The target was a STAS domain-containing protein from Methylocystaceae. Its binding site comprised a strand near the N-terminus and a neighbouring helix.

Target sequence: MITVRLPEILDIRAASPLAAELLHARGNPLTIDASDVAKVGTQCIQVLLSAHATWTADGLPLNVAHPSETLLDALETLGIPFTKISEQESAK

Starting nanobody (VHH), numbered sequentially along the chain: QLQLVESGGGLVQAGGSMRLSCAASGSLEIYTDGWHRQAPGKQRELVAAIAGGVTVVDDSVKGRFTISRDNTKNTVYLQMNSLKVEDTAVYYCARLRFGDDGPDYWGQGTQVTVSS

Backbone model:
């Protein structure tokens, strides 16, 4: 199990480093800690969408933990459901 | 040529703390800086990595180890707290290129020994 922690600022400058670290974590069940995210750009959201698709194709779980309000608001503004970046199921 | 200079290993009691440093020379390219470790009889494994403020940590050390980078010193640190005997290993600093060209860079390794 690997945990990737997102920085406070996920703008265009962070997109390549984020992609690189996700590639280095590939092949492992992954938790993405999004608790610190205070700014997020569409390029980093695209990286997160691609990562989820990659982990899904690999048959491994990728979960986004503790998503900040900023991240959730950005997804809502773009019309992207949370399940497109996280393998999170509703617990009952 | 990129050169990695490690410091900070040694002997420590369980529950103790230790900080590893890895200073690098050369220009900034897109690399993932990280720490790997190899315990006796085991394969080398990723401990933690950092690029552009994104951090990666193996869950076996999550909450105990913190990776950070000082860009002004081109130096990567591994702060190790609440050390356990199972953390005993040779720790290698690494700078891994995530492009398709160029070599990966590894330090010489530093022994960390945690005694009970």
């Amino acid at each position: 199990m690997i945990t990737v922690r997102l920085p406070e600022i996920l703008d265009i400058r962070a997109a390549s480093p984020l992609a690189a670290e996700l590639l280095h974590a590939r092949g492992n069940p992954l938790t993405i800690d999004a608790s610190d995210v205070a700014k997020v750009g569409t390029q980093c959201i695209q990286v997160l969408l691609s990562a989820h698709a990659t982990w899904t194709a690999d048959g491994l779980p990728l979960n986004v933990a503790h998503p900040s309000e900023t991240l959730l608001d950005a997804l809502e503004t773009l019309g992207i459901p949370f399940t497109k970046i996280s393998e999170q199921e509703s617990a009952k | 040529q990129l050169q990695l200079v490690e410091s900070g290993g040694g002997l420590v009691q369980a529950g103790g703390s230790m900080r590893l440093s890895c200073a690098a020379s050369g220009s900034l390219e897109i690399y993932t800086d990280g720490w790997h470790r190899q315990a006796p009889g085991k394969q080398r494994e990723l401990v933690a990595a950092i690029a552009g403020g994104v951090t990666v940590v193996d869950d076996s050390v999550k909450g105990r180890f913190t990776i950070s980078r000082d860009n002004t010193k081109n130096t990567v640190y591994l702060q190790m707290n609440s050390l356990k005997v199972e953390d005993t290993a040779v720790y290698y600093c690494a700078r891994l290129r995530f492009g398709d060209d160029g070599p990966d860079y590894w330090g010489q390794g530093t022994q960390v020994t945690v005694s009970s």

All structures and binding effects were computed, and none was tested experimentally.

In the starting model, binder T55 and V57 in CDR2 and framework D59 formed backbone hydrogen bonds with target R5, T3 and M1, respectively. Binder A51, V54 and V56 gathered around target E21 on the helix, which also met T32 from CDR1 and L96 and F98 from CDR3.

## Variant 1

Relative to the start, G52→S with T55→N made the predicted interaction far weaker. In CDR2, G52 had grazed target P7 and P17, and T55 had paired with the backbone of target R5. The variant could not be placed reliably, so its contacts were unknown.

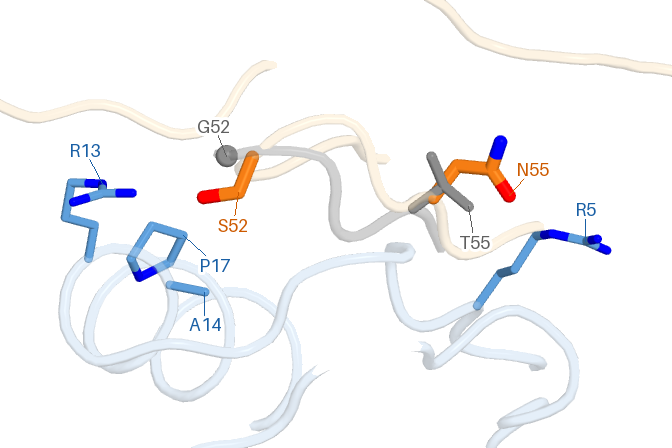
G52→S and T55→N overlaid on the earlier pose near target R5 and P17, with old side chains gray, new ones orange and target residues blue. Only one of the repeated predictions is pictured each time, with dashes for its possible hydrogen bonds; a bond that most other predictions lack is treated as absent in the text.

## Variant 2

With I50→L and V54→F, the binder was expected to bind much less avidly. Binder I50 had hydrogen-bonded through its backbone to target E21, while binder V54 had nestled among target P7, L18 and E21. No dependable pose emerged. Phenylalanine may have been too large for the valine's niche.

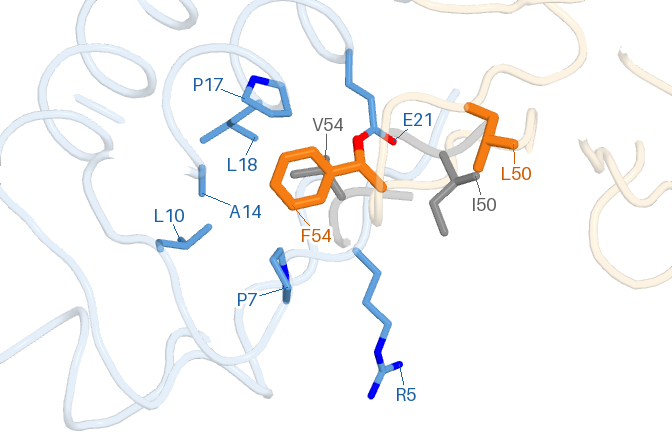
I50→L and V54→F beside target P7, L18 and E21.

## Variant 3

The V57→N, D58→V mutant looked like a step backward in the model. Binder position 57 kept its backbone bond to target T3, and position 58 still only brushed target M1 and I2. These unchanged CDR2 contacts did not explain the decline.

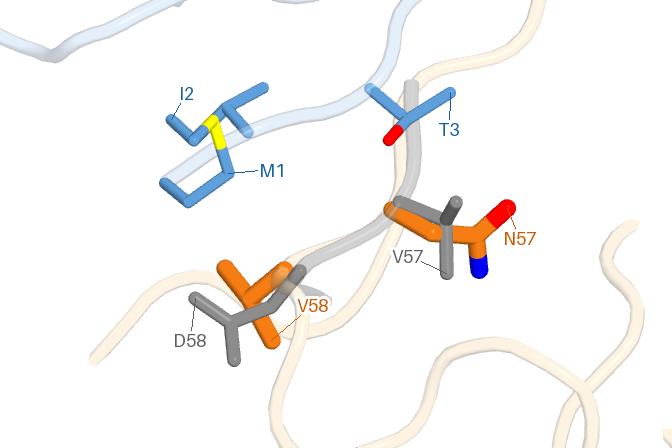
V57→N and D58→V beside target M1, I2 and T3.

## Variant 4

Three swaps were made: A51→V and G53→D in CDR2, and L96→F in CDR3. The predicted outcome was a steep decline. Binder A51 had rested on target P17 and E21, G53 had skimmed target R5 and P7, and L96 had leaned on target H24. All three grew, so crowding was plausible, but there was no trustworthy pose to check.

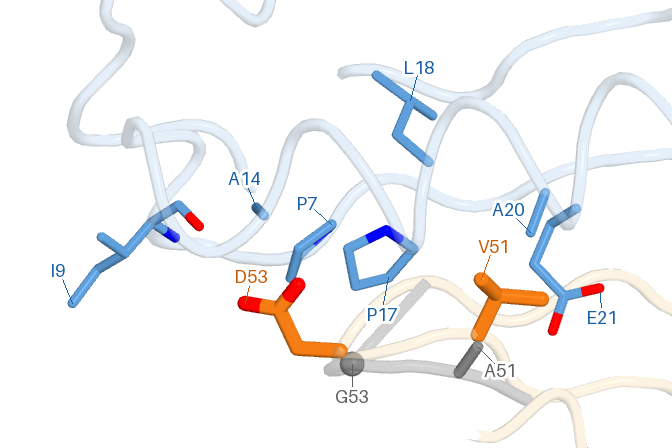
A51→V and G53→D overlaid on the earlier pose near target P7, P17 and E21.

## Variant 5

With V56→L and V57→L, the modelled complex seemed more tightly bound, and this became the running best. Binder V56 had touched target V4 and E21, whereas leucine reached target I2, V4, H24 and A25, spanning strand and helix. Binder L57 kept the backbone bond to target T3, although binder I50 lost its bond to target E21. Broader hydrophobic packing at 56 was the likelier cause, but neither swap was tested alone.

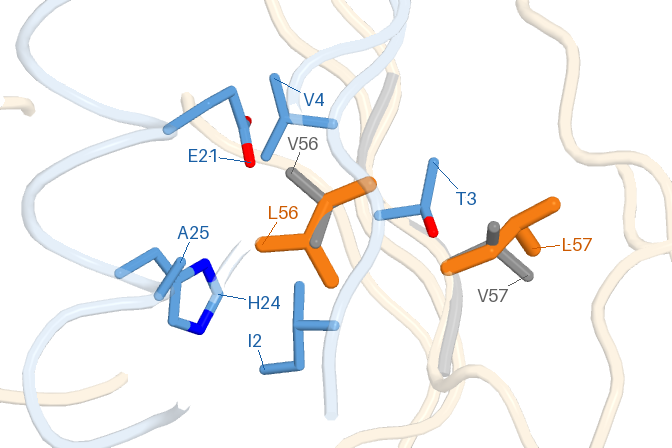
V56→L and V57→L among target I2, T3, V4, H24 and A25.

## Variant 6

Relative to the running best, G52→L, T55→P and L57→D made the computed interaction far weaker, with no reliable pose. Binder T55 and L57 had paired with target R5 and T3. Proline lacks an amide hydrogen and may have disrupted that pairing, while leucine at 52 may have crowded target P17.

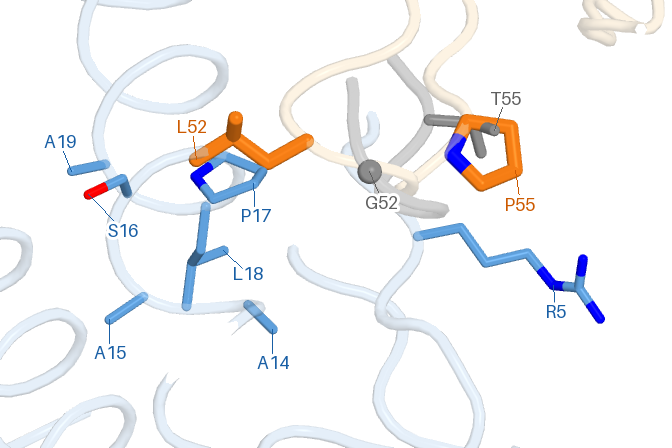
G52→L and T55→P overlaid on the earlier pose near target R5 and P17.

## Variant 7

With L56→G and F98→W, the binder was predicted to bind far less avidly, and its placement was uncertain. Glycine removed the side chain that had bridged the target's strand and helix. Tryptophan enlarged the CDR3 ring that had lain against target S16, P17 and A20. Either could have been responsible.

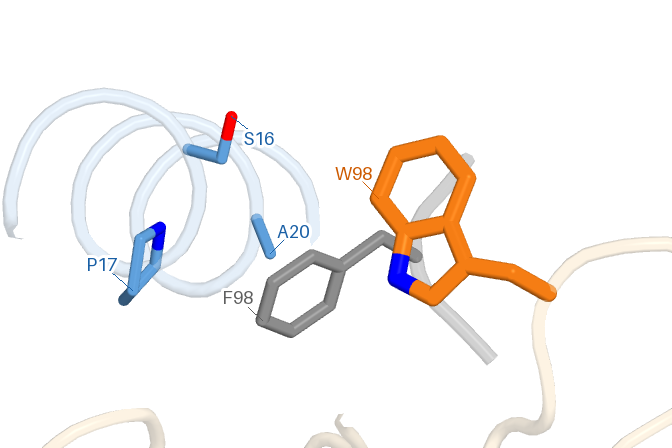
F98→W overlaid on the earlier pose near target S16, P17 and A20.

## Variant 8

The G52→I, F98→Y mutant looked like a large step backward in the prediction. Both original residues had sat near target P17, and the variant found no convincing pose. Glycine allows tight turns that a branched side chain resists, so CDR2 may have lost a shape it needed.

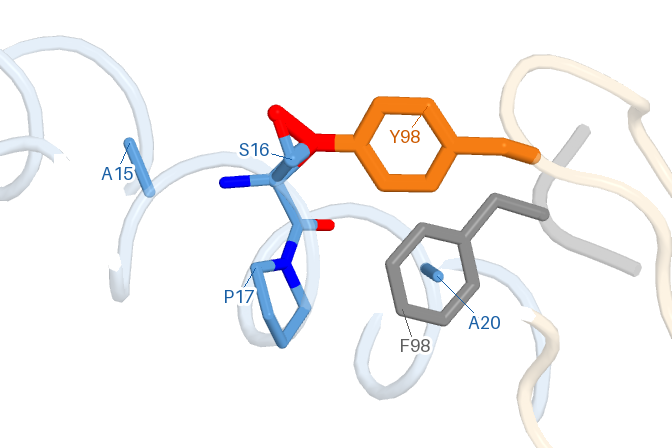
F98→Y beside target S16, P17 and A20.

## Variant 9

The binder received A49→V, L57→I and F98→M. Computed binding fell sharply. Binder A49 had lightly touched target E21 and H24, L57 had paired with target T3, and F98 had covered part of the helix. All three stayed hydrophobic, hinting that shape mattered, but without a credible pose the cause remained open.

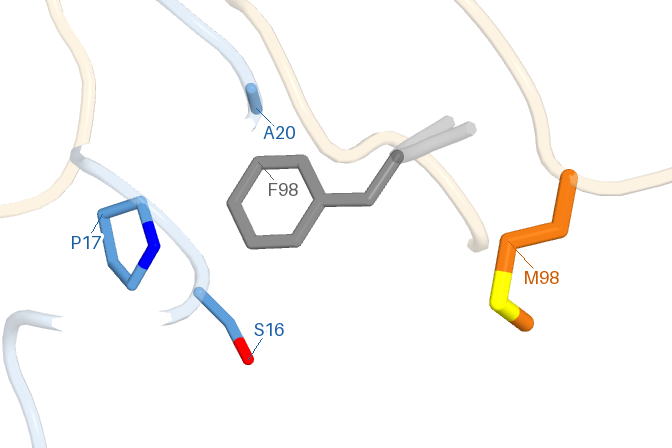
F98→M overlaid on the earlier pose near target S16, P17 and A20.

## Variant 10

With G52→E and G53→F, the modelled complex seemed much more loosely bound. Where the glycines had made only glancing contact, binder E52 now pressed on target P17 and binder F53 on target P7. The added packing did not explain the loss, which may have reflected strain in the CDR2 turn.

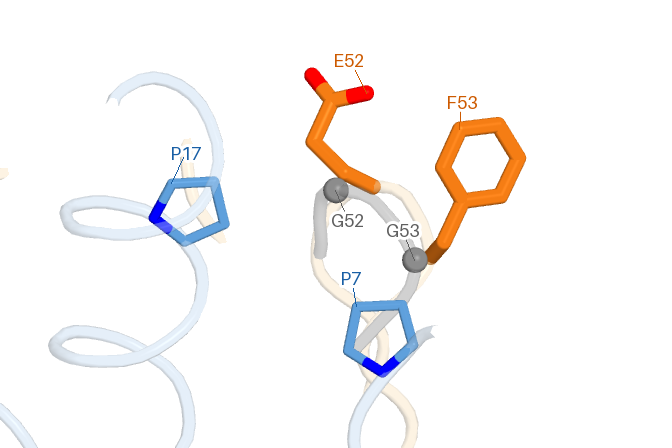
G52→E and G53→F beside target P7 and P17.

## Variant 11

Relative to the running best, T32→S and D100→G made the predicted interaction stronger, and both were carried forward. In CDR1, serine kept threonine's hydrogen bond to target E21, added one to target H24, and lay against target A20 and H24 instead of E21. In CDR3, position 100 still only grazed target L23.

Elsewhere, binder H36 gained a hydrogen bond to target H24, and binder L46 and A49 gained packing, while binder L56 and D59 lost some contacts. The smaller side chains may have let the binder settle differently against the helix.

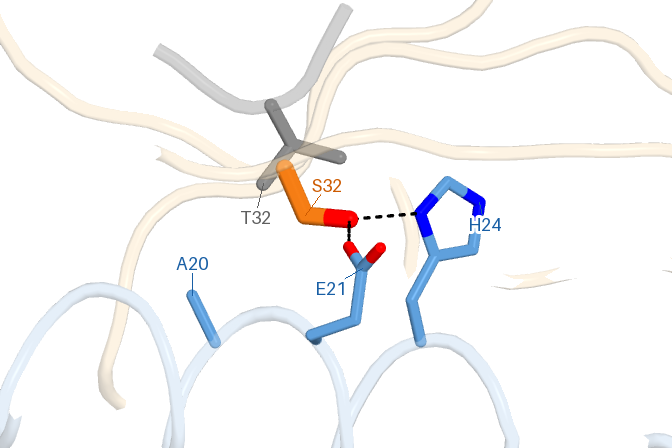
T32→S beside target A20, E21 and H24.

## Variant 12

With I30→D, L96→R and G100→D, the binder was expected to bind more avidly, and it became the running best. Binder L96 had contacted target A20, L23 and H24, whereas arginine concentrated on H24, both resting on it and hydrogen-bonding to it. In CDR1, D30 gave up isoleucine's contact with target P17, and the restored binder D100 stayed peripheral.

Binder L56 and D59 regained their lost contacts, while binder S32 kept only its bond to target E21. A polar partner for the histidine plausibly helped, though the arginine's contribution was not isolated.

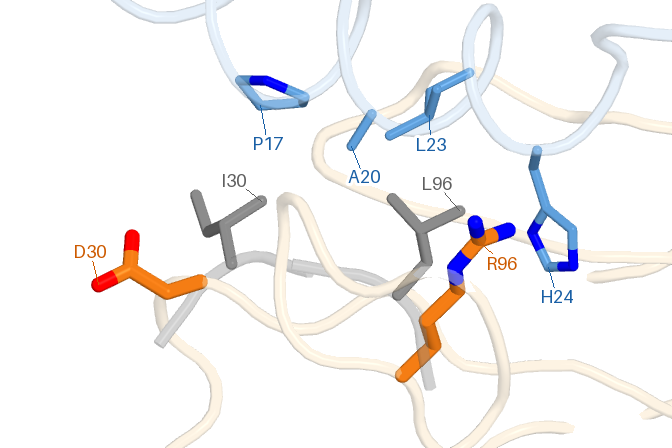
I30→D and L96→R with target P17, A20, L23 and H24.

## Variant 13

The S32→Y, R96→Y, F98→L mutant looked like a setback for predicted binding. Binder Y32 lay on target P17 and A20, Y96 on target H24, and L98 on target S16, A19 and A20. The hydrogen bonds from binder positions 32 and 96 to target E21 and H24 were gone, and packing apparently could not replace them.

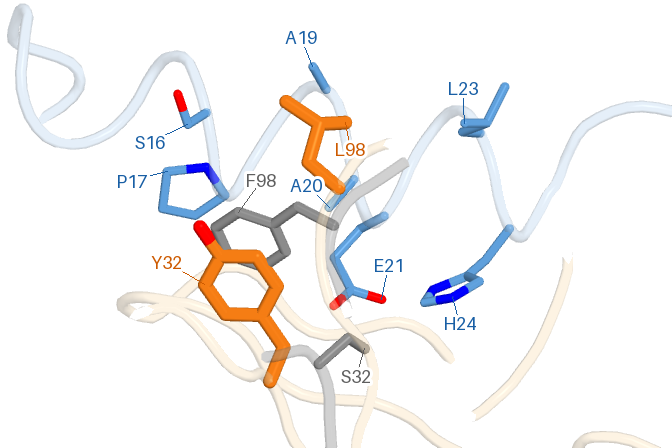
S32→Y and F98→L near target S16, P17, A20 and E21.

## Variant 14

Two swaps were made in CDR2: A49→N and I50→N. The computed outcome was a decline. Binder N49 turned a faint contact into hydrogen bonds with target E21 and H24, while position 50 stayed marginal. Target H24 also gained a bond from binder S32 but lost its packing with binder L46. Burying polar amides may have cost more than the new bonds repaid.

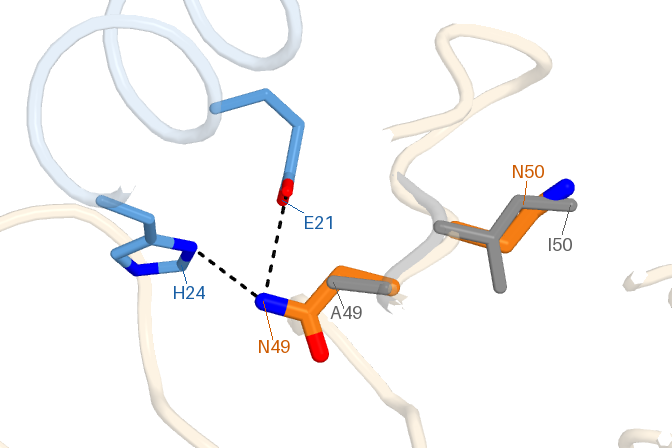
A49→N and I50→N beside target E21 and H24.

## Variant 15

With S32→R and F98→L, the predicted complex seemed far more loosely bound. Binder R32 formed a salt bridge with target E21 and a hydrogen bond with target H24, but binder L56 and R96 both lost hold of that histidine. Of phenylalanine's contacts, binder L98 retained only target P17. The long arginine may have displaced more useful partners.

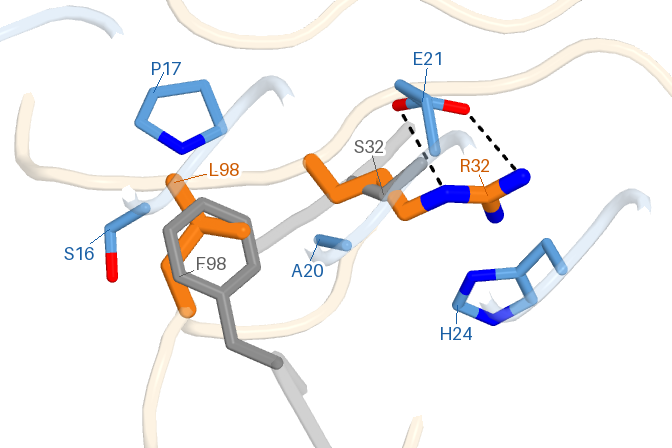
S32→R and F98→L near target P17, E21 and H24.

## Variant 16

Relative to the running best, L56→I and F98→Y made the modelled interaction weaker. Binder Y98 kept phenylalanine's contacts, and binder A51 gained a backbone bond to target E21. Binder I56, however, touched target E21 and H24 while losing I2, V4 and A25, suggesting that the broken bridge to the strand was the main cost.

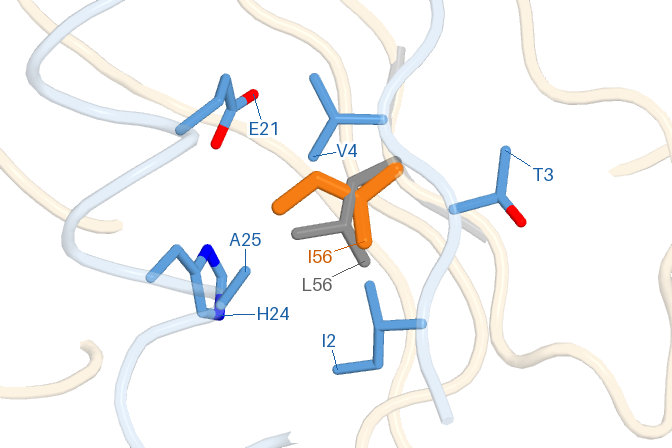
L56→I among target I2, V4, E21, H24 and A25.

## The best design

Variant 12 ranked highest, with predicted binding far better than the start. It carried I30→D, T32→S, V56→L, V57→L and L96→R, and its interface was modelled with confidence.

Final sequence: QLQLVESGGGLVQAGGSMRLSCAASGSLEDYSDGWHRQAPGKQRELVAAIAGGVTLLDDSVKGRFTISRDNTKNTVYLQMNSLKVEDTAVYYCARRRFGDDGPDYWGQGTQVTVSS

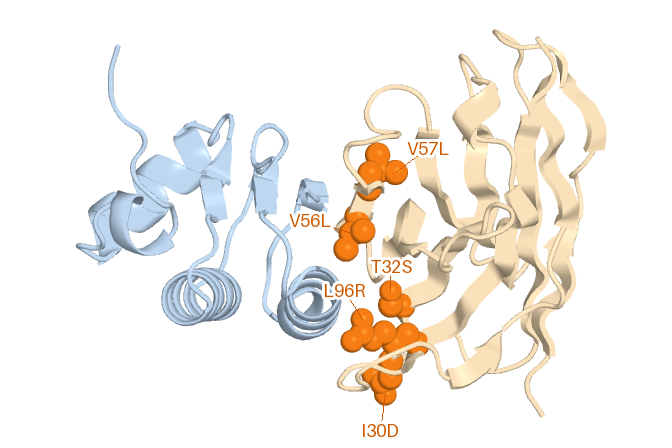
The final complex, with the target pale blue, the binder pale orange and side chains that differ from the start as orange spheres.

## What the target wanted

The predictions favored a binder that held strand and helix together. Binder T55, L57 and D59 paired through their backbones with target R5, T3 and M1, supported by binder K62 at T3. Aliphatic side chains suited the space between strand and helix, with valine at binder position 54 and leucine at 56. On the helix, the preferred set was a small hydrogen-bonding residue at 32 for target E21, arginine at 96 for target H24, and phenylalanine at 98 over target S16, P17 and A20.

The predictions disfavored every variant that replaced binder G52, G53 or F98, enlarged A49, A51 or V54, or put bulk at 32, although each such swap came with others. Extra hydrogen bonds, or even a salt bridge, did not improve predicted binding in the variants that gained them through larger side chains at 32 or 49.